User: The target is a PIN domain-containing protein: MTNPAGEKPTLYIETTIPSYLAARPSRDLVIAGNQQITHEWWNEERERFQIYISQAVLLEAEAGDTKASLLRTNYLKDMQILPVTGEIETIAKEYISVLGIPDKSALDAVHLAYAVIYKLDYLLTWNCKHLAHGEIRKKLKKYNFSLGLETPEIVTPNELMRRD

The starting nanobody, numbered sequentially like the target, is: EVQLVESGGGLVQAGGSLRLSCAASGFTLSDNLSTWYRQAPGKEREWVAAILPSGGTRYADSVKGRFTISRDNSKNTVYLQMNSLKPEDTAVYYCNVLASDEDGSVTFYWGQGTQVTVSS

This is the structural model for those sequences.
């Protein structure tokens, strides 16, 4: 099913996005560049989307250094929270096995499950190990197709900057 | 061994108040994200309110200003104070905790639910 004409595209913000927004500039030039791109997308592009998060994003945003945690959660404070469903709980477990996601990264599968079950257009992330990864995209699309499910576009902020 | 037990539901007239409790055993609530959900018959489950490990709170737009979530760490219990109740608040209210255990597994824990009925 597609959105009616004129609705904003839907987007799930995964926890690495507020992490990049909250972090001090990295000594790694690639990461620092990606931090800058994340701030640019946040400031200039995010209003083009209907943005959602989940309990999983909130829980992960609370982890670690207290100062960074407060900044991360502040970036997320006004965002709409998607309720968990039994379907999300079930398919997240399937994704761990099918996609080869390690147990220590089980919340990555939960992020995917939210975006798929709620039929969101995009999942925005810097997690290039388990989410924005070519092998993951390919396996997820194949698996979801076998279930009659559509797959969100899993993208980094670079991929959603305005073309004009 | 994890258990969440809701209590405090009941029948109340519109404009009234109730306080729900969710007592946890088998883990520490302050380390986890606690959430209240509700589900009316024939409707989708609705997210209501959450309290973060830090103590920060979030509310659905439909309940902002009327409901208050809080936590008493000494009793390992989370509360939902519901004021100015409306008939549309009638639902079974569920306590939920998202937890990550030592092996990295992720589990949503649920209480049994407590019925809230608001008569007009």
């Amino acid at each position: 099913m597609t959105n009616p004409a004129g609705e904003k595209p839907t987007l799930y913000i995964e926890t690495t996005i507020p992490s990049y927004l909250a972090a001090r500039p990295s000594r790694d030039l690639v990461i620092a560049g990606n931090q800058q791109i994340t701030h640019e997308w946040w400031n200039e592009e995010r209003e083009r989307f209907q943005i959602y998060i989940s309990q999983a994003v909130l829980l992960e945003a609370e982890a670690g250094d207290t100062k960074a945690s407060l900044l991360r959660t502040n970036y997320l404070k006004d965002m709409q929270i998607l309720p968990v469903t039994g379907e999300i709980e079930t398919i997240a477990k399937e994704y761990i096995s099918v996609l080869g996601i390690p147990d220590k990264s089980a919340l990555d599968a939960v992020h995917l499950a939210y975006a798929v079950i709620y039929k969101l257009d995009y999942l925005l992330t810097w997690n290039c190990k388990h989410l924005a990864h070519g092998e993951i995209r390919k396996k997820l699309k194949k698996y979801n197709f076998s279930l009659g499910l559509e797959t969100p576009e899993i993208v980094t902020p670079n991929e959603l900057m305005r073309r004009d | 061994e994890v258990q969440l037990v809701e209590s405090g539901g009941g029948l109340v007239q519109a404009g009234g108040s109730l306080r729900l409790s969710c007592a946890a055993s088998g883990f520490t609530l302050s380390d986890n994200l606690s959430t209240w959900y509700r589900q009316a018959p024939g409707k989708e489950r609705e997210w209501v309110a959450a309290i973060l490990p830090s103590g920060g709170t979030r509310y659905a737009d439909s309940v902002k200003g009327r409901f208050t979530i809080s936590r008493d760490n000494s009793k390992n219990t989370v509360y939902l104070q519901m004021n100015s109740l409306k008939p549309e608040d009638t639902a079974v209210y569920y306590c939920n905790v998202l937890a990550s255990d030592e092996d990295g597994s992720v589990t949503f824990y649920w209480g049994q639910g407590t019925q809230v009925t608001v008569s007009s």

All structures and effects here come from computational prediction, and none has been confirmed by experiment.

What does L33Q+P53T do to the binder?

Advisor: Predicted affinity is about the same, so the starting design remains the reference. In CDR1, L33 rests against target Q55 and L58, while Q33 keeps only L58. In CDR2, T53 adds hydrogen bonds to target E62 that proline cannot donate, but binder L52 loses target L58. The gains and losses may cancel.

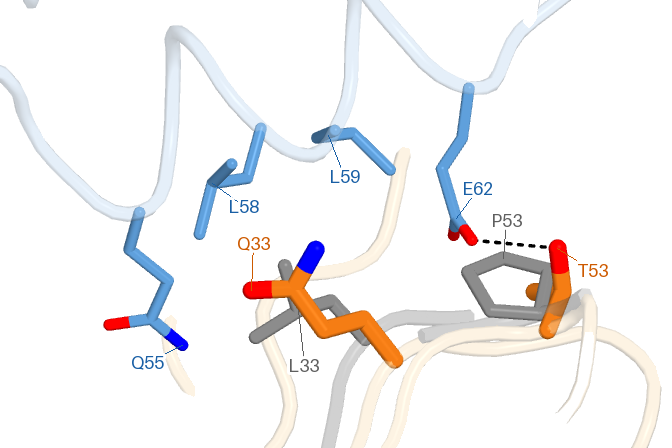
L33Q+P53T near target Q55, L58, L59 and E62, with old side chains gray, new ones orange and target residues blue. These views use one predicted model apiece and draw its polar contacts as dashes; some don't hold up in repeat predictions, and the text doesn't count them.

User: What about L33Y+L52I?

Advisor: Predicted affinity is far lower. Both leucines contact target L58 in the reference, with L33 also reaching Q55 and L52 reaching E62. The variant has no reliable placement. A larger ring or altered branching may fit this helix poorly, but the two effects cannot be separated.

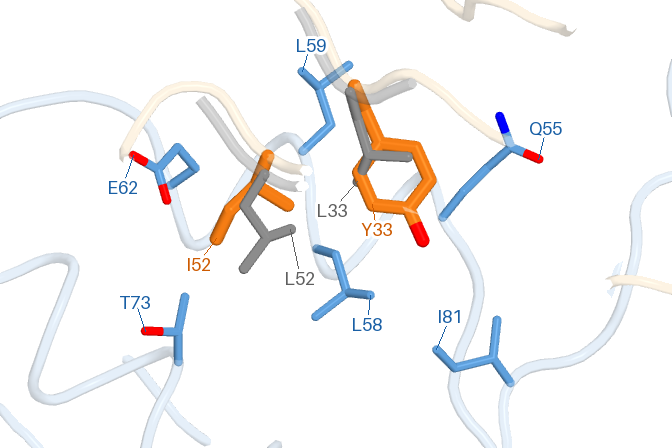
L33Y+L52I with target residues including Q55, L58 and E62.

User: And L98V?

Advisor: This edit alone lowers predicted affinity sharply. L98 in CDR3 lies against target Q55, A56 and L59, and with valine the complex becomes uncertain. Valine is also hydrophobic, so the patch probably needs leucine's reach or shape.

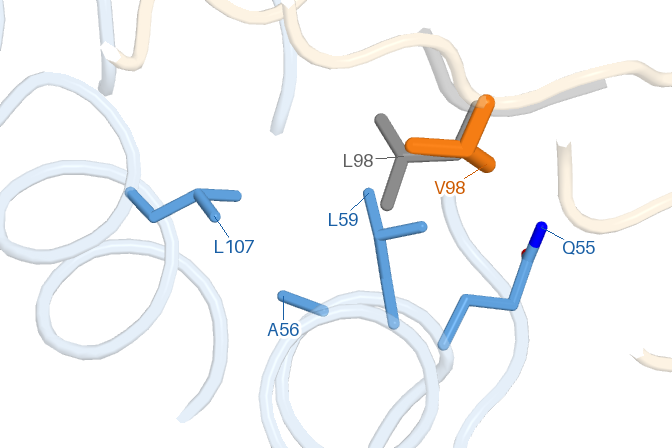
L98V beside target Q55, A56, L59 and L107.

User: How does L52R fare?

Advisor: It gives much lower predicted affinity. Binder L52 touches target L58 and E62. Arginine could in principle pair with that glutamate, but no dependable pose emerges, perhaps because the long, charged side chain is hard to accommodate.

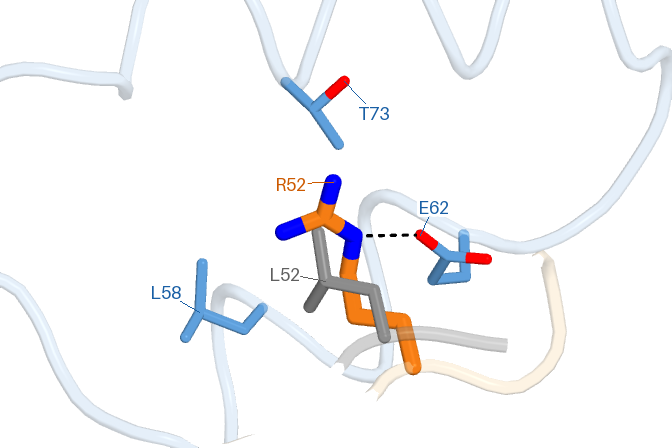
L52R beside target L58, E62 and T73.

User: What happens with L33Q+P53T+G56S?

Advisor: Predicted affinity is higher, and this variant becomes the reference. Where L33 only leaned on target Q55 and L58, Q33 contacts L58 and L59 and hydrogen-bonds to their backbones and to E62. T53 also adds hydrogen bonds to target E62.

Only G56S in CDR2 distinguishes this from the first variant, yet neither glycine nor serine there holds a steady target contact. Serine may act indirectly, by restricting the loop's shape.

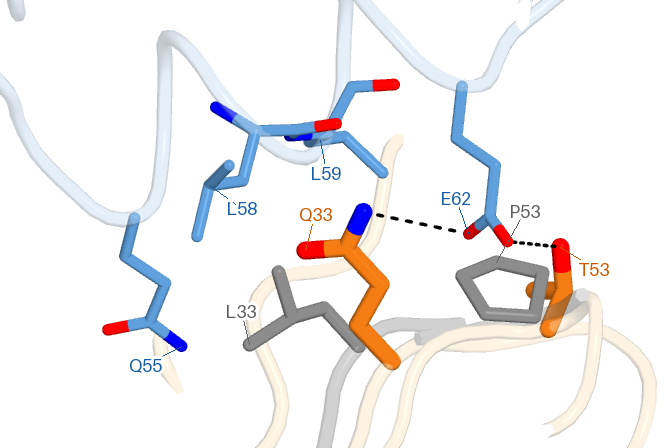
The L33Q and P53T edits with target Q55, L58, L59 and E62.

User: What does T35Q+N96T do?

Advisor: Predicted affinity falls far below the reference. T35 in CDR1 only grazes target Q55, while N96 in CDR3 hydrogen-bonds to it. The variant cannot be placed reliably, so crowding by the longer Q35 and loss of the N96 bond are both only possibilities.

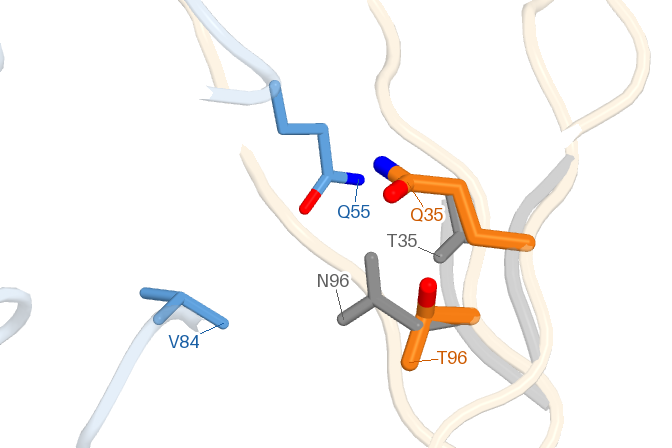
T35Q+N96T laid onto the reference pose, near target Q55 and V84.

User: And N96F+D103N?

Advisor: Predicted affinity is essentially unchanged, and the edits are not kept. F96 trades the hydrogen bond to target Q55 for packing against Q55 and V84. Binder T35 gains a bond to Q55, while binder R58 loses one to the target M79 backbone. Binder residue 103 only brushes target D103 and K104 in either form. The N96 bond thus appears replaceable when other contacts compensate.

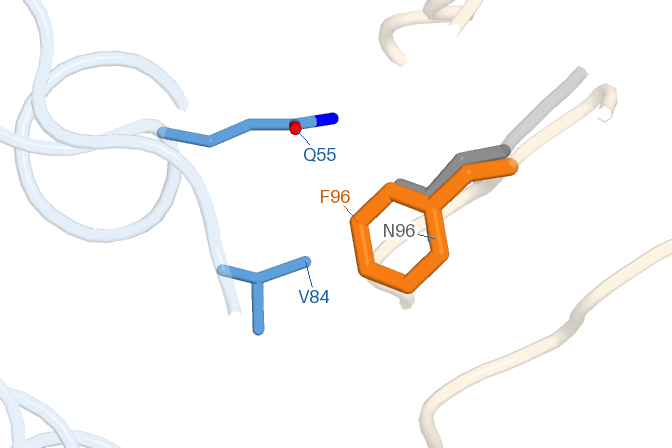
N96F beside target Q55 and V84.

User: What about S54T+L98G?

Advisor: The result is far lower predicted affinity. In the reference, S54 hydrogen-bonds to target E62 through backbone and side chain, and L98 covers target Q55, A56 and L59. The variant has no trustworthy pose. Removing the leucine side chain could be enough, given L98V, but S54T may also contribute.

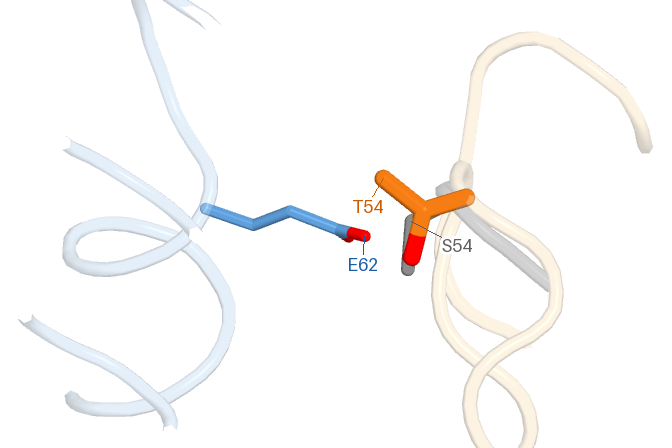
S54T laid onto the reference pose, beside target E62.

User: How does V97Y+G104D+V106E fare?

Advisor: Predicted affinity is lower, and the binder sits differently. Within CDR3, V106 gives up hydrophobic contact with target A106 and L107, and E106 instead bonds through its backbone to target K142. Binder G104 only skimmed the target, whereas D104 forms a salt bridge with target K139. Binder residue 97 has no steady contact either way. The new polar contacts apparently do not make up for the original arrangement.

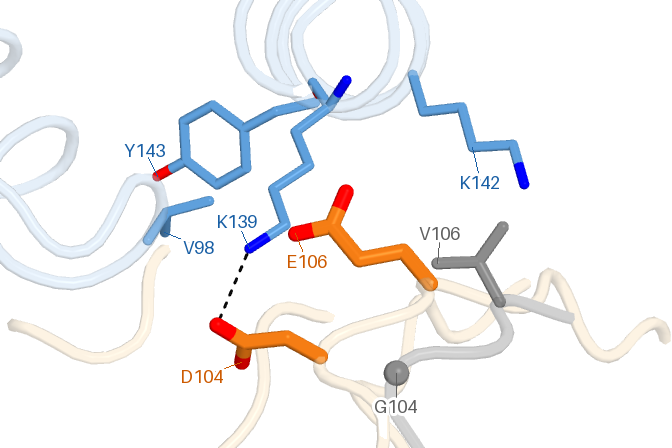
V106E and G104D near target V98, K139, K142 and Y143, with the old binder laid onto the new pose.

User: What does F108K do?

Advisor: It makes predicted affinity much lower. F108 in CDR3 lies across target Q55, V84 and E89. Although lysine might pair with E89, no convincing complex is predicted, suggesting that the ring's broad nonpolar surface matters more than a matching charge.

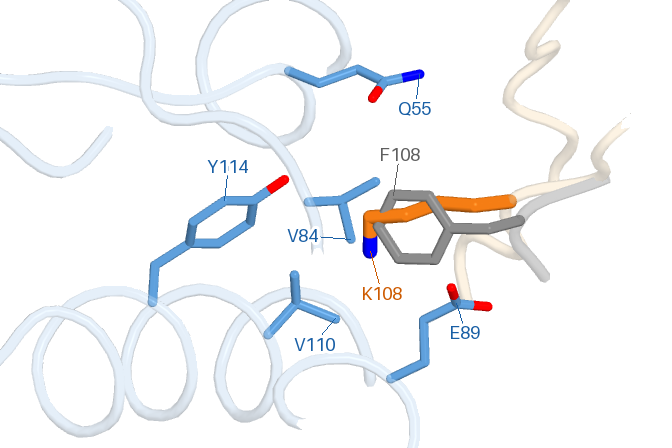
F108K laid onto the reference pose, with target residues including Q55, V84 and E89.

User: And L52I+S105E?

Advisor: Predicted affinity comes out lower. I52 retains contact with target E62, and residue 105 in CDR3 stays at the fringe of target D103. Binder Q33, however, loses its packing against target L58 and L59, and a backbone bond shifts from L58 to Q55. Isoleucine may disturb Q33, or E105 may repel the target aspartate; neither edit is isolated.

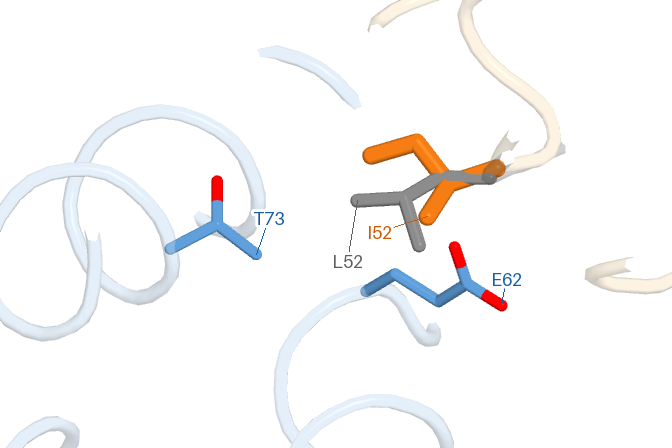
L52I beside target E62 and T73.

User: What about L98Q+D103T+F108I?

Advisor: Predicted affinity is far lower, with no reliable pose. Binder D103 hardly meets the target, but L98 and F108 both press against target Q55 and nearby nonpolar residues. Making one polar and shrinking the other plausibly undermines that shared patch.

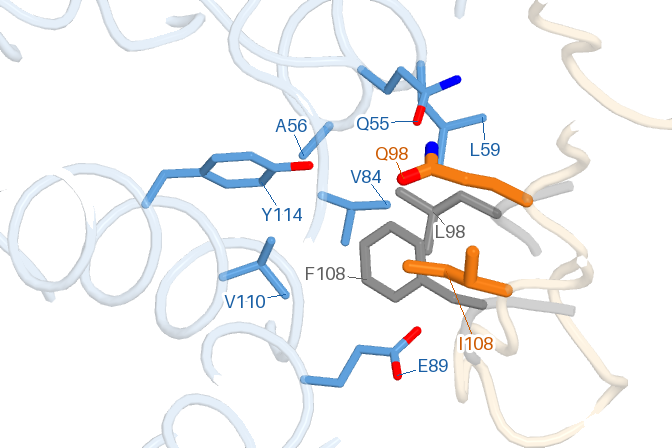
L98Q and F108I with target residues including Q55, A56, L59 and V84.

User: What happens with S100K+S105T?

Advisor: Predicted affinity is far higher, and both CDR3 edits enter the reference. S100 has no steady contact, whereas K100 lightly touches target L59, K104 and L107. T105, like serine, only grazes target D103. These slight contacts do not explain so large a gain, and neither edit can be credited alone.

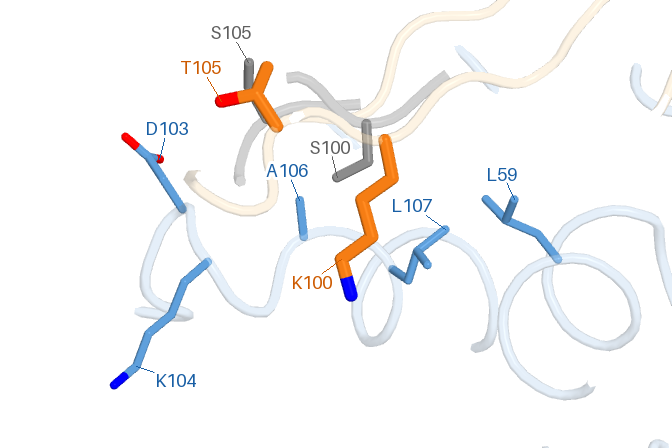
S100K+S105T near target L59, D103, K104, A106 and L107.

User: What does L52R do on this reference?

Advisor: Predicted affinity is much lower here too. R52 keeps contact with target E62 and reaches T73, but forms no salt bridge. Binder Q33 loses its contacts with target L58 and its bond to E62, although binder R58 and F108 gain packing against target I81 and Q55, respectively. Arginine seems to unsettle the network around Q33.

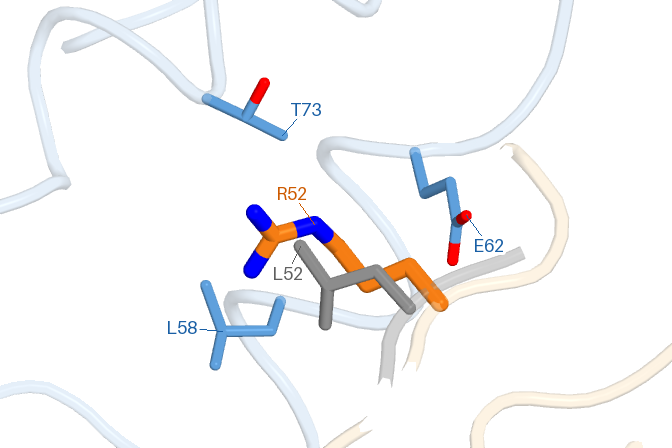
L52R with target L58, E62 and T73.

User: And A99R?

Advisor: Predicted affinity rises, making this the reference. Neither alanine nor arginine at this CDR3 position contacts the target steadily. Elsewhere, binder Q33 and R45 gain hydrogen bonds to the backbones of target L59 and V84, respectively, and binder L52 reaches target T73. Binder R58 loses its bond to target L76. The benefit is probably indirect, perhaps through loop shape.

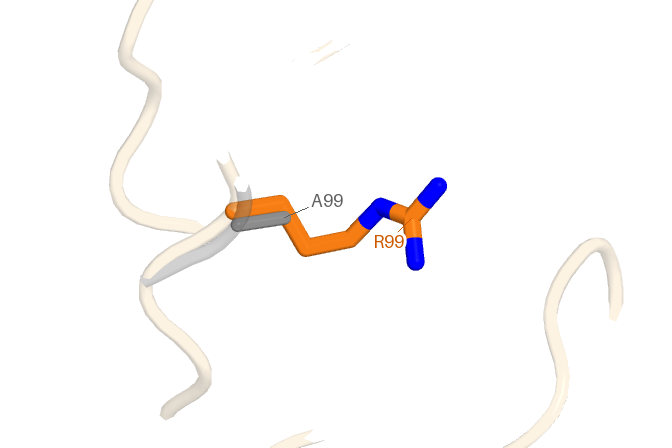
A99R, with no target residue close enough to be drawn.

User: How does L52N fare?

Advisor: It has lower predicted affinity. N52 gains a hydrogen bond to target E62 but loses T73. Binder T53 loses a bond to E62, and Q33 loses those to the target L58 and L59 backbones. The new bond seems to come at its neighbours' expense, despite added contacts from binder R58 to target L76 and I81.

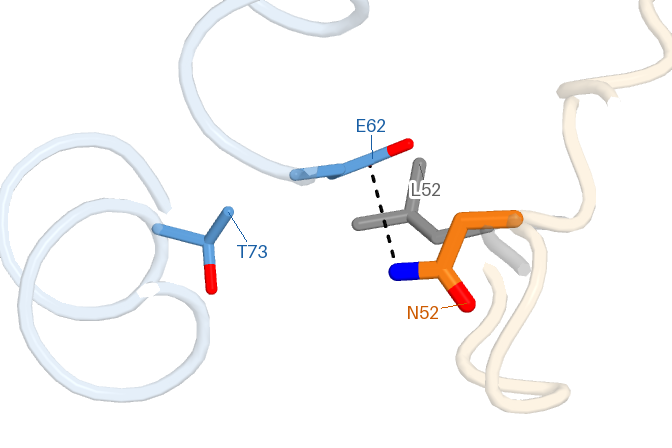
L52N beside target E62 and T73.

User: What about Q33F?

Advisor: Predicted affinity drops steeply. F33 rests against target Q55 and L58, but its ring cannot replace glutamine's hydrogen bonds to E62 and the helix backbone. Binder R45 also loses target V84, and binder L52 and R58 lose target T73, though R58 gains L76 and I81. Since the starting leucine is tolerated, aromatic bulk may matter alongside the lost bonds.

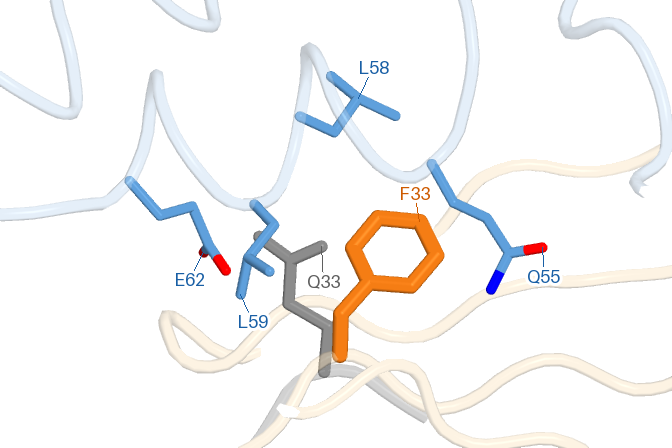
Q33F beside target Q55, L58, L59 and E62.

User: Which design is best overall?

Advisor: The design carrying L33Q+P53T+G56S+A99R+S100K+S105T has a confidently modelled interface and far higher predicted affinity than the start: EVQLVESGGGLVQAGGSLRLSCAASGFTLSDNQSTWYRQAPGKEREWVAAILTSGSTRYADSVKGRFTISRDNSKNTVYLQMNSLKPEDTAVYYCNVLRKDEDGTVTFYWGQGTQVTVSS

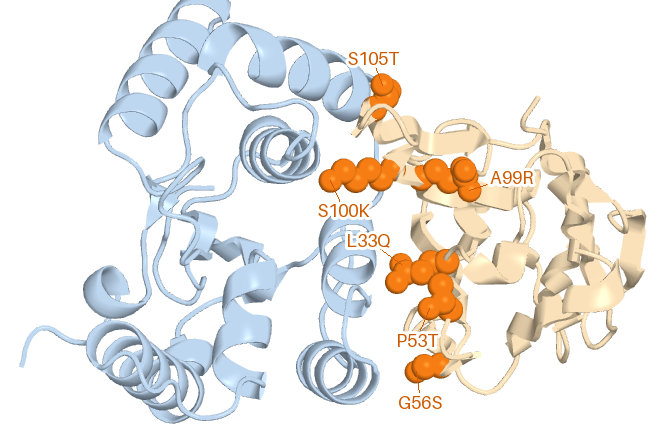
The whole final complex, with the target pale blue, the binder pale orange and side chains that differ from the start as orange spheres.

User: What does this target want from a binder?

Advisor: The predictions favor substantial nonpolar side chains around target Q55, A56, L59 and V84, especially binder L98 and F108. Framework Y37 and W110 support that patch, and binder V106 covers target A106 and L107. Binder position 96 appears to accept either asparagine's hydrogen bond or phenylalanine's packing.

Around target E62, they favor neutral hydrogen-bond donors at binder Q33, T53 and S54, with leucine beside them at 52. They also favor binder S56, R99 and the K100 and T105 pair, although these make little direct contact beyond a bond from K100 to the target K104 backbone in the final model.

On the binder, the predictions argue against shortening L98, putting lysine at 108, placing aromatic rings at 33 or replacing L52 with arginine or asparagine. Acidic residues at 104 to 106 also look unfavorable, though that evidence comes only from combined edits.